# Mutating a minibinder against an Ltp-like lipoprotein

The starting design is a 75-residue, three-helix minibinder that lies against its target mainly through helix 3. The target is the putative host cell surface-exposed lipoprotein Ltp-like HTH region domain-containing protein.

Target sequence: MKKLLSYSVITLSALALVACSSETSTKETASSSSATEKVAASSSQDNIPTDYKTALKKAENYLDTIPMSKEGLRNQLIEFEKYSEEAAQYAVDNIKADWNEQALKKAKDYQETVAMSPEAIRTQLVDFEKFTQEEADYAVANLN

Starting binder: MSEIMRRLLAEYEELSAIFKRDVGAGKIPPLERFEALYRKLFAAPDIPEEEKLRNKMILVMQIMTSVIKWMKLQQ

Folding the sequences together gives this model.
């Protein structure tokens, strides 16, 4: 289920001051516009396991040198670094990364390593690197 | 540099040369050797001072391996 397809809606969610009062479970709540606040509040980080913290550090070290998709980075942490699925998920959810820019950086790495057409690179980004179609499209549209 | 990393770097340089030679000639490089080095890079001990070098080799090995697999699919 893809909740991220509405990134342009992010700017529209500022209109969520409509008290969603039309439903009984409406915790209206400005909370939809402050849903990120509730997530932050529930993650006080007081008891983050050490493995979660080291998984995040490892993910940061990877992205310093190796552009990766969110899914690719998660799988890297699980399969090659032997982190639990939970620690790897924590790492990719908390790492500060722009996944569109990661796709673009990876596309440029392909160009520098192999002479490939933009369409071949798009295919590699989705099929091999596990970027979303939208991320691969962004990358190819921004290649020079 | 640790002895393990020196050996990995030497093999990386050899496979990089093989990749450039074979791909430039329209030949498919020997995928198994590339996958083997890739695994060795992950099996190597974590030495913090060498982590950036190891990650750089991993980056290039990932791309070379992906391209070789793509070439095999085009046969």
């Amino acid at each position: 289920m893809k909740k991220l397809l509405s990134y342009s809606v992010i700017t529209l969610s500022a209109l969520a001051l409509v008290a969603c009062s039309s439903e009984t479970s409406t915790k209206e709540t400005a909370s939809s516009s402050s849903a990120t606040e509730k997530v932050a509040a529930s993650s006080s980080q007081d008891n983050i396991p050490t493995d979660y913290k080291t998984a995040l550090k490892k993910a940061e070290n990877y992205l310093d040198t190796i552009p990766m998709s969110k899914e690719g980075l998660r799988n890297q942490l699980i399969e090659f670094e032997k982190y639990s699925e939970e620690a790897a998920q924590y790492a990719v959810d908390n790492i500060k990364a722009d996944w569109n820019e990661q796709a673009l950086k990876k596309a440029k790495d392909y160009q520098e390593t192999v002479a490939m057409s933009p369409e071949a690179i798009r295919t590699q980004l989705v099929d091999f690197e596990k970027f979303t179609q939208e991320e691969a499209d962004y990358a190819v549209a921004n290649l020079n | 540099m640790s002895e393990i990393m020196r050996r990995l770097l030497a093999e990386y340089e050899e496979l990089s040369a093989i990749f450039k030679r074979d791909v430039g000639a329209g030949k498919i490089p020997p995928l198994e050797r590339f996958e083997a080095l890739y695994r060795k890079l992950f099996a190597a001990p974590d030495i913090p001072e060498e982590e950036k070098l190891r990650n750089k080799m991993i980056l290039v090995m990932q791309i070379m391996t992906s391209v070789i697999k793509w070439m095999k699919l085009q046969q």

Helix 3 runs from target K58, T65 and I66, past target D109 and Y110, to target F128. Binder Y38 and F42 on helix 2 rest against target F80, while binder F19 on helix 1 meets target V114.

All structures and outcomes here come from a structure prediction model, so real binding may differ. Each candidate is compared with its parent, the best design so far, and only improvements are carried forward.

## N55->Y

What does tyrosine do at this helix 3 position?

Prediction: Computed binding drops sharply. Binder N55 lies against target Y62, T65 and I66. The mutant cannot be placed reliably, which leaves the cause unclear.

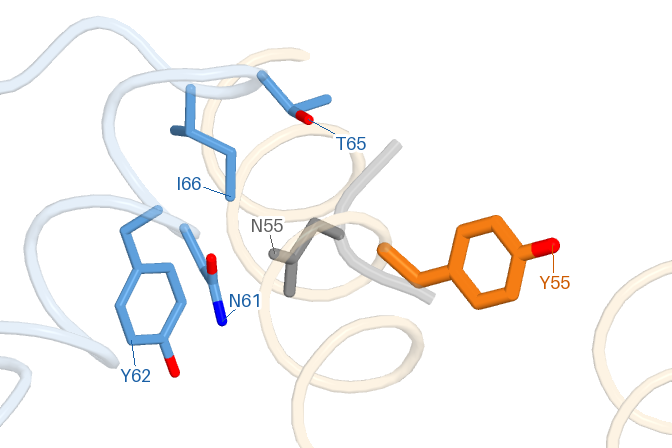
N55->Y overlaid on the parent's pose, with the old side chain gray, the new one orange, and target N61, Y62, T65 and I66 blue. The close-ups each come from a single predicted structure, whose polar contacts are dashed; a bond that most other predictions lack is treated as absent in the text.

## K56->Y

How does tyrosine fare one position along?

Prediction: It underperforms in silico. A rigid ring replaces the flexible lysine touching target T65, but the resulting pose is too uncertain to interpret.

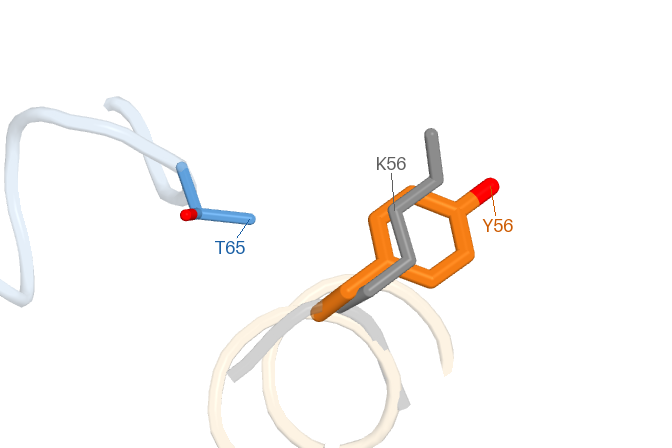
K56->Y overlaid on the parent's pose, beside target T65.

## Q62->I

What if this helix 3 glutamine becomes isoleucine?

Prediction: Predicted binding is much weaker. Binder Q62 only grazes target I66, M68, Q76 and K106. Isoleucine's branching near the backbone may fit poorly, though there is no dependable pose to check.

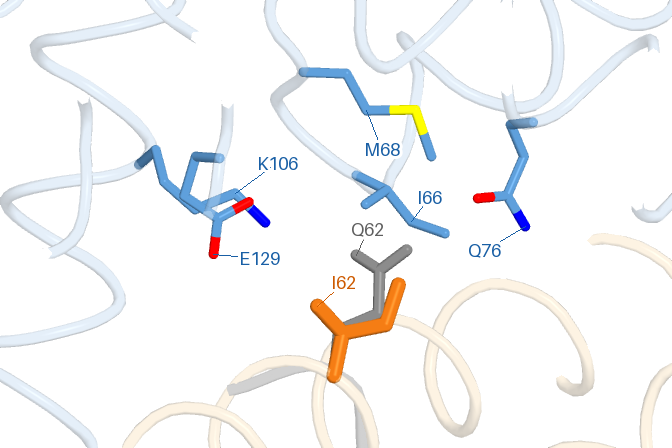
Q62->I overlaid on the parent's pose, among target I66, M68, Q76, K106 and E129.

## L59->N

What happens when a helix 3 leucine turns polar?

Prediction: Computed binding rises greatly, and this candidate becomes the parent. Leucine lay against target I66 and the charged D109. Asparagine keeps the I66 contact and hydrogen-bonds to target K106 and D109, probably satisfying polar groups that leucine could only cover. The binder also shifts, adding hydrogen bonds from its N55 to target T65 and its Q62 to target E129.

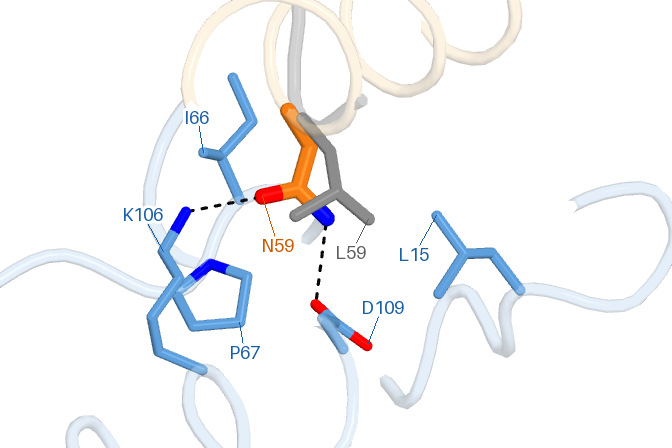
L59->N near target I66, K106 and D109, with the old binder overlaid on the new pose.

## M64->Y

Does an aromatic ring at this helix 3 site matter?

Prediction: Predicted binding is essentially unchanged. Tyrosine rests against target T113, which methionine only brushed, but the closer contact brings no clear benefit.

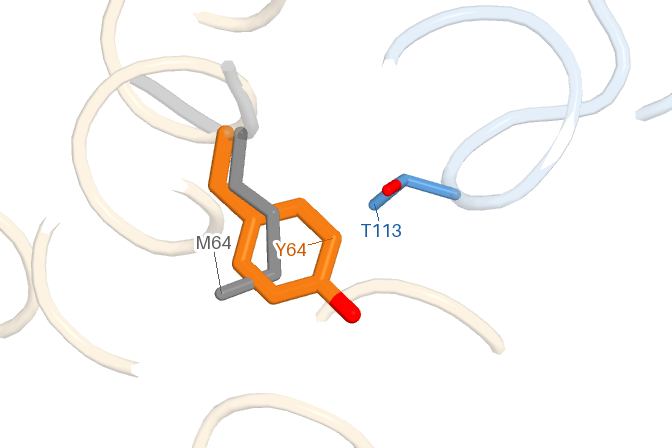
M64->Y beside target T113.

## I63->S

How does serine compare with isoleucine midway along helix 3?

Prediction: It underperforms badly in silico. Isoleucine nestles among target K106, D109, Y110 and T113. Serine still touches Y110 and hydrogen-bonds to K106, which apparently cannot repay the lost nonpolar packing.

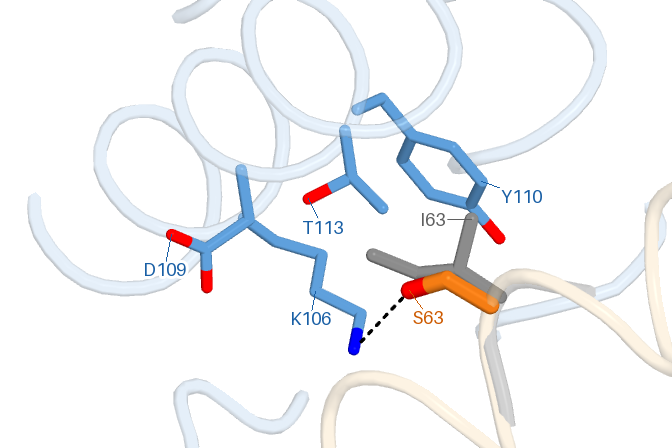
I63->S among target K106, D109, Y110 and T113.

## V60->M

What does a longer side chain do here on helix 3?

Prediction: Computed binding holds level. Valine skims target L15, whereas methionine reaches target T113. Binder S66 gains hydrogen bonds to target Y110 and Q124, yet there is no net advantage.

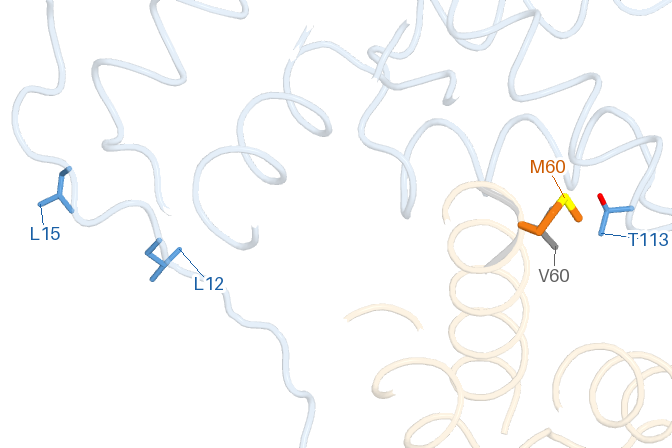
V60->M near target L12, L15 and T113.

## F19->L

What follows from trading this helix 1 ring for leucine?

Prediction: Predicted binding is weaker. Phenylalanine sits against target V114, which the smaller leucine hardly reaches. The binder shifts and its Y38 loses target F80, so the cost may be spread across both sites.

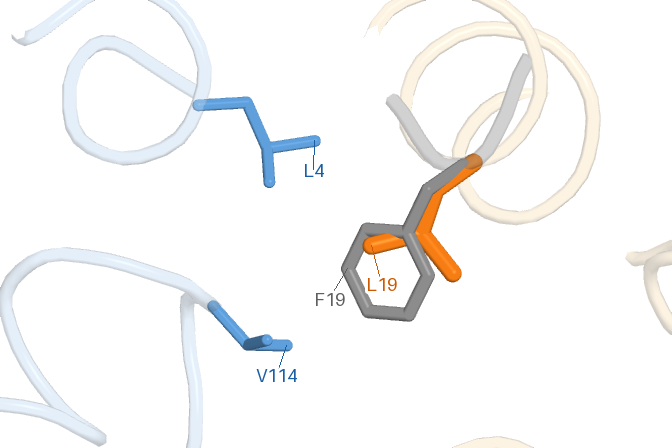
F19->L near target L4 and V114, with the old binder overlaid on the new pose.

## L73->A

Does trimming a side chain late in helix 3 matter?

Prediction: The candidate roughly matches its parent in silico. Leucine's faint contact with target F128 disappears and seems dispensable. Binder S66 gains hydrogen bonds to target Y110 and Q124, again without overall benefit.

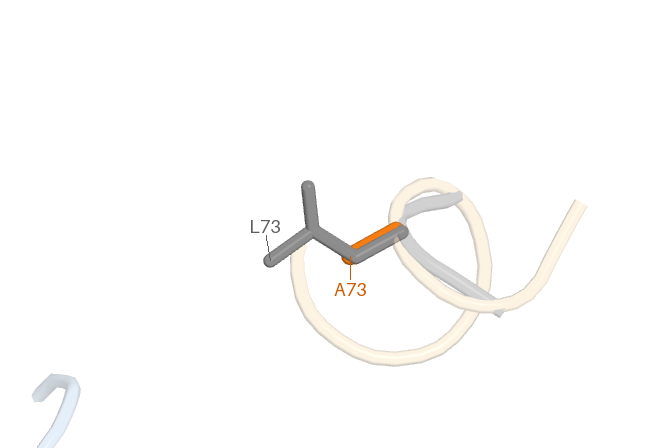
L73->A with the old binder overlaid on the new pose and no target residue near enough to draw.

## N59->E

What if position 59 carries a negative charge?

Prediction: Computed binding falls steeply. Asparagine's hydrogen bonds to target K106 and D109 vanish. Glutamate touches target P67 and brings its charge near target D109, where repulsion is likely.

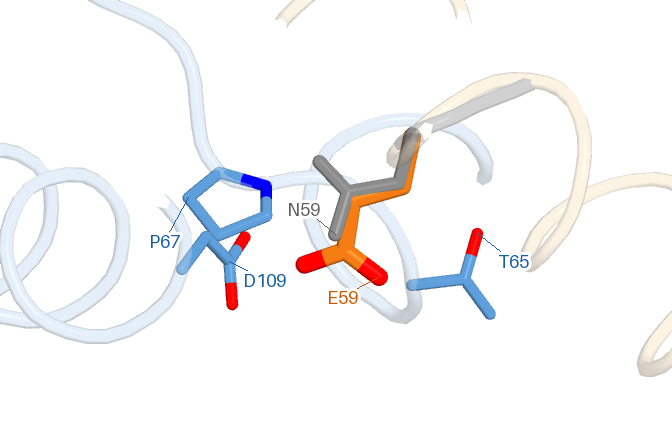
N59->E near target T65, P67 and D109, with the old binder overlaid on the new pose.

## K52->W

How does tryptophan fare early in helix 3?

Prediction: Predicted binding is far weaker. The parent's lysine leans on target T65. Added bulk or lost charge could be responsible, but the mutant has no reliable placement.

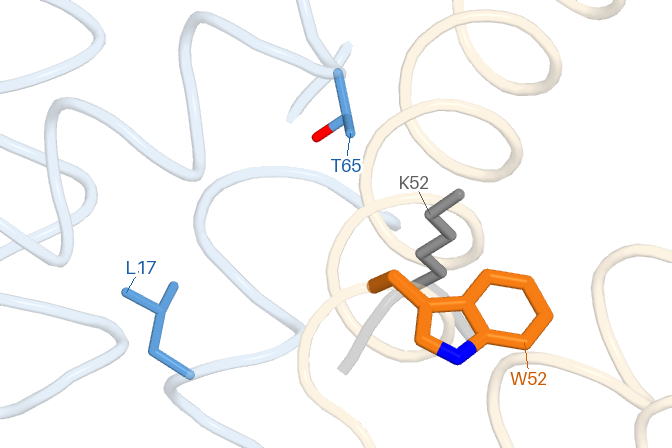
K52->W near target L17 and T65.

## M64->N

What does a small amide do at position 64?

Prediction: Computed binding goes down. Both side chains only brush target T113, and binder S66 gains a backbone hydrogen bond with target Q124. These contacts do not explain the decline.

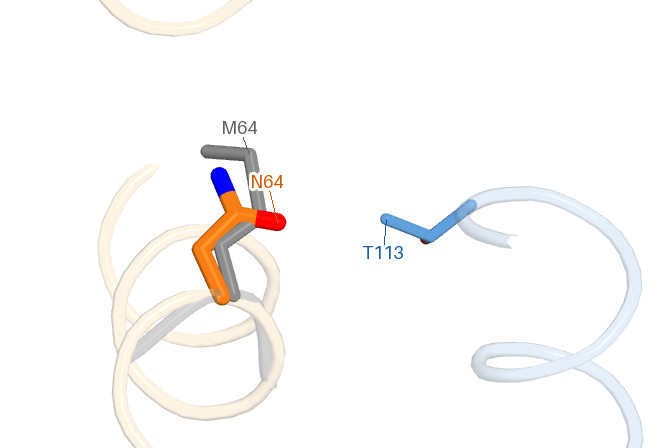
M64->N beside target T113, with the old binder overlaid on the new pose.

## F19->D

How does aspartate compare with phenylalanine on helix 1?

Prediction: It underperforms by a wide margin in silico. Packing against target V114 gives way to glancing contacts with target Y7, V9 and L12. Together with the leucine result, this suggests a need for a large nonpolar side chain.

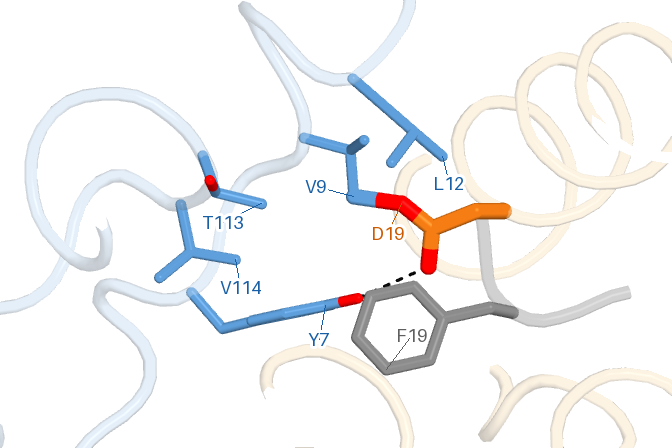
F19->D near target Y7, V9, L12 and V114.

## F42->R

What happens with arginine on helix 2?

Prediction: Predicted binding weakens. Phenylalanine lies against target Q76 and F80. Arginine keeps the F80 contact and hydrogen-bonds to Q76, but binder Y38 loses target F80. Disrupting this aromatic cluster may outweigh the new hydrogen bonds, including those from binder S66 to target Y110 and Q124.

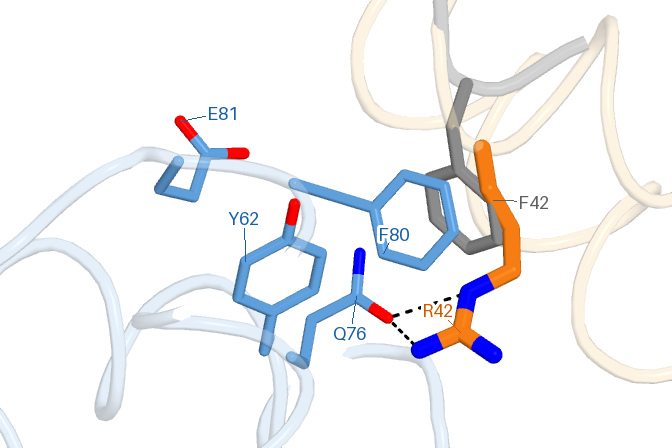
F42->R among target Y62, Q76, F80 and E81.

## V23->W

What does a much larger side chain do on helix 1?

Prediction: It outperforms in silico, giving a new parent that carries L59->N/V23->W. Valine had no consistent target contact, while tryptophan reaches target V114 and M116. Binder M64 also settles against target T113, and binder V67 against target M116. Fuller burial of this hydrophobic loop plausibly explains the gain.

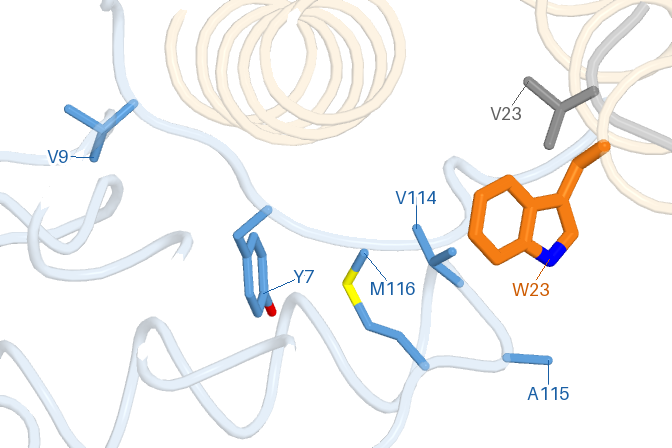
V23->W near target V114, A115 and M116.

## M57->V

Does swapping this helix 3 methionine for valine matter?

Prediction: Computed binding plunges. Neither residue holds a target contact, yet binder Y38 loses target F80 and binder F42 loses target Y62 and Q76. Helix 1 meanwhile gains contacts with target E112, T113 and A115. Altered packing within the binder may be drawing helix 2 away.

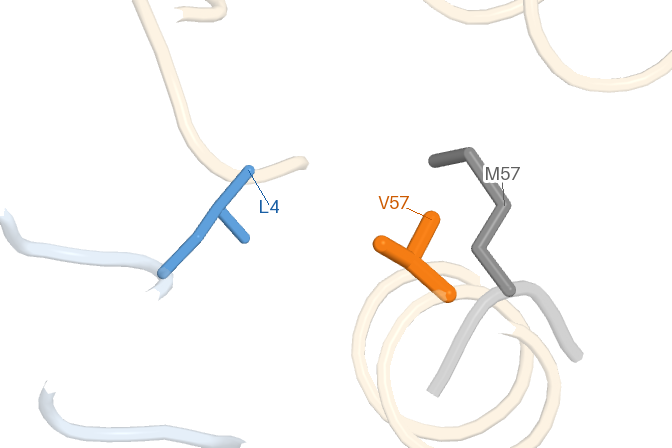
M57->V near target L4.

## M1->V

What if the binder's first residue becomes valine?

Prediction: Predicted binding is weaker. Neither version of this loop residue engages the target consistently. Binder V67 loses target V114 as the pose moves, but the link to the mutation is unclear.

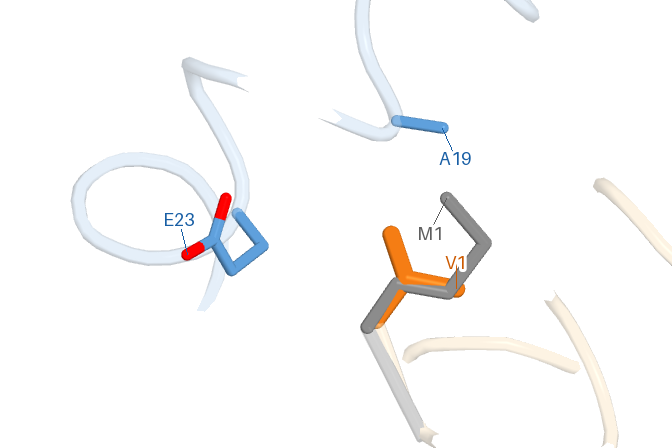
M1->V near target A19 and E23, with the old binder overlaid on the new pose.

## N55->Y on the L59->N/V23->W parent

How does tyrosine at position 55 fare in this background?

Prediction: Predicted binding is stronger, and the mutation is kept. Asparagine hydrogen-bonded to target T65 and touched I66. Tyrosine spreads across target N61, Y62, T65 and I66 and hydrogen-bonds to target K58, although binder M64 loses target T113.

The same mutation fared far worse in the starting design. The two intervening mutations may support a pose that accommodates the ring, but neither can be credited alone.

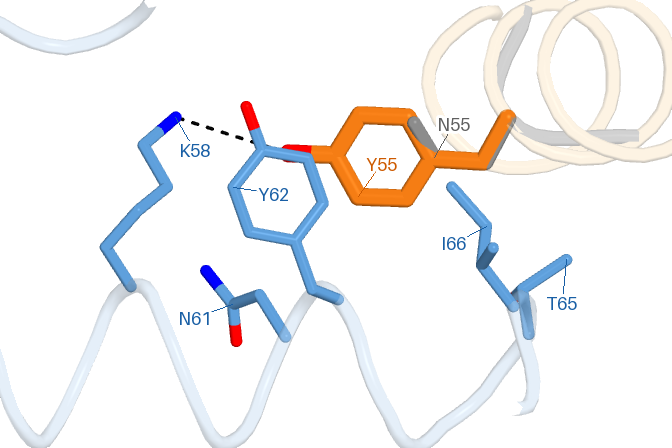
N55->Y among target K58, N61, Y62, T65 and I66, with the old binder overlaid on the new pose.

## Q62->M

What does methionine do at position 62?

Prediction: Computed binding stays about the same, so glutamine remains. Glutamine grazed target K106, whereas methionine meets target M68, and binder M64 regains target T113. An unbranched chain may fit more easily than isoleucine did, though the parents differ.

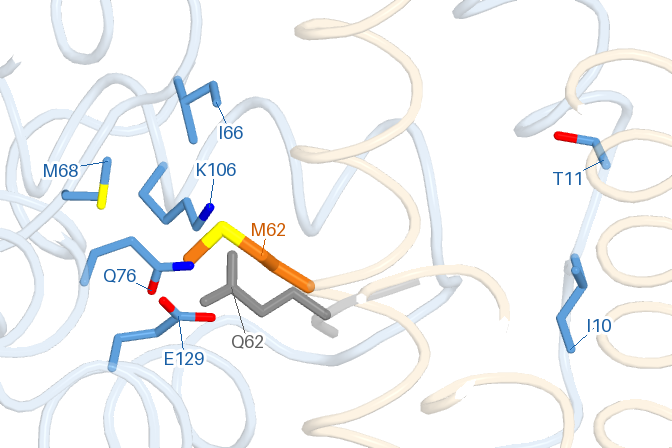
Q62->M near target I66, M68, K106 and E129.

## The final design: V23->W/N55->Y/L59->N

The best design overall has far stronger predicted binding than the start, and its interface is modelled with confidence.

Final binder: MSEIMRRLLAEYEELSAIFKRDWGAGKIPPLERFEALYRKLFAAPDIPEEEKLRYKMINVMQIMTSVIKWMKLQQ

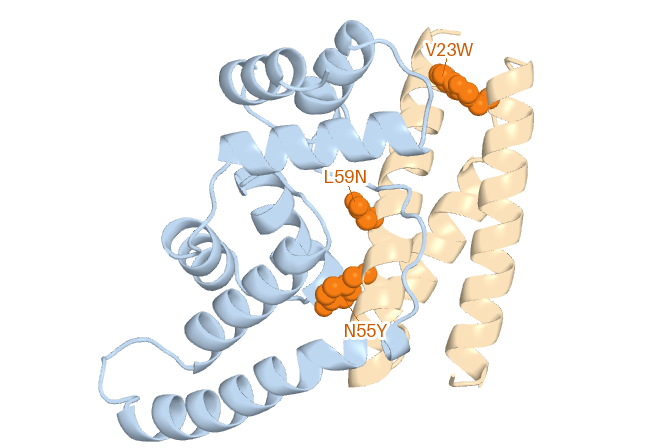
The final complex, with the target pale blue, the binder pale orange and the mutated side chains as orange spheres.

## What this target wants from a binder

At the center, the predictions favor a small neutral amide beside a hydrophobic anchor: binder N59 hydrogen-bonds to target K106 and D109, while binder I63 fills the space by target Y110 and T113.

On both flanks they favor aromatic side chains. Binder F19 and W23 cover the target loop from V114 to M116, and binder Y38 and F42 gather around target F80. With N59 and W23 present, binder Y55 suits the target surface from K58 to I66.

The predictions argue against an acid at binder position 59, serine at 63, smaller residues at 19, arginine at 42 and isoleucine at 62. Aromatic replacements for binder K52 and K56 also fare poorly, as do M57->V, M1->V and M64->N, despite little or no target contact at those three sites. Extra packing from binder positions 60, 62 or 64 brings no clear computed gain.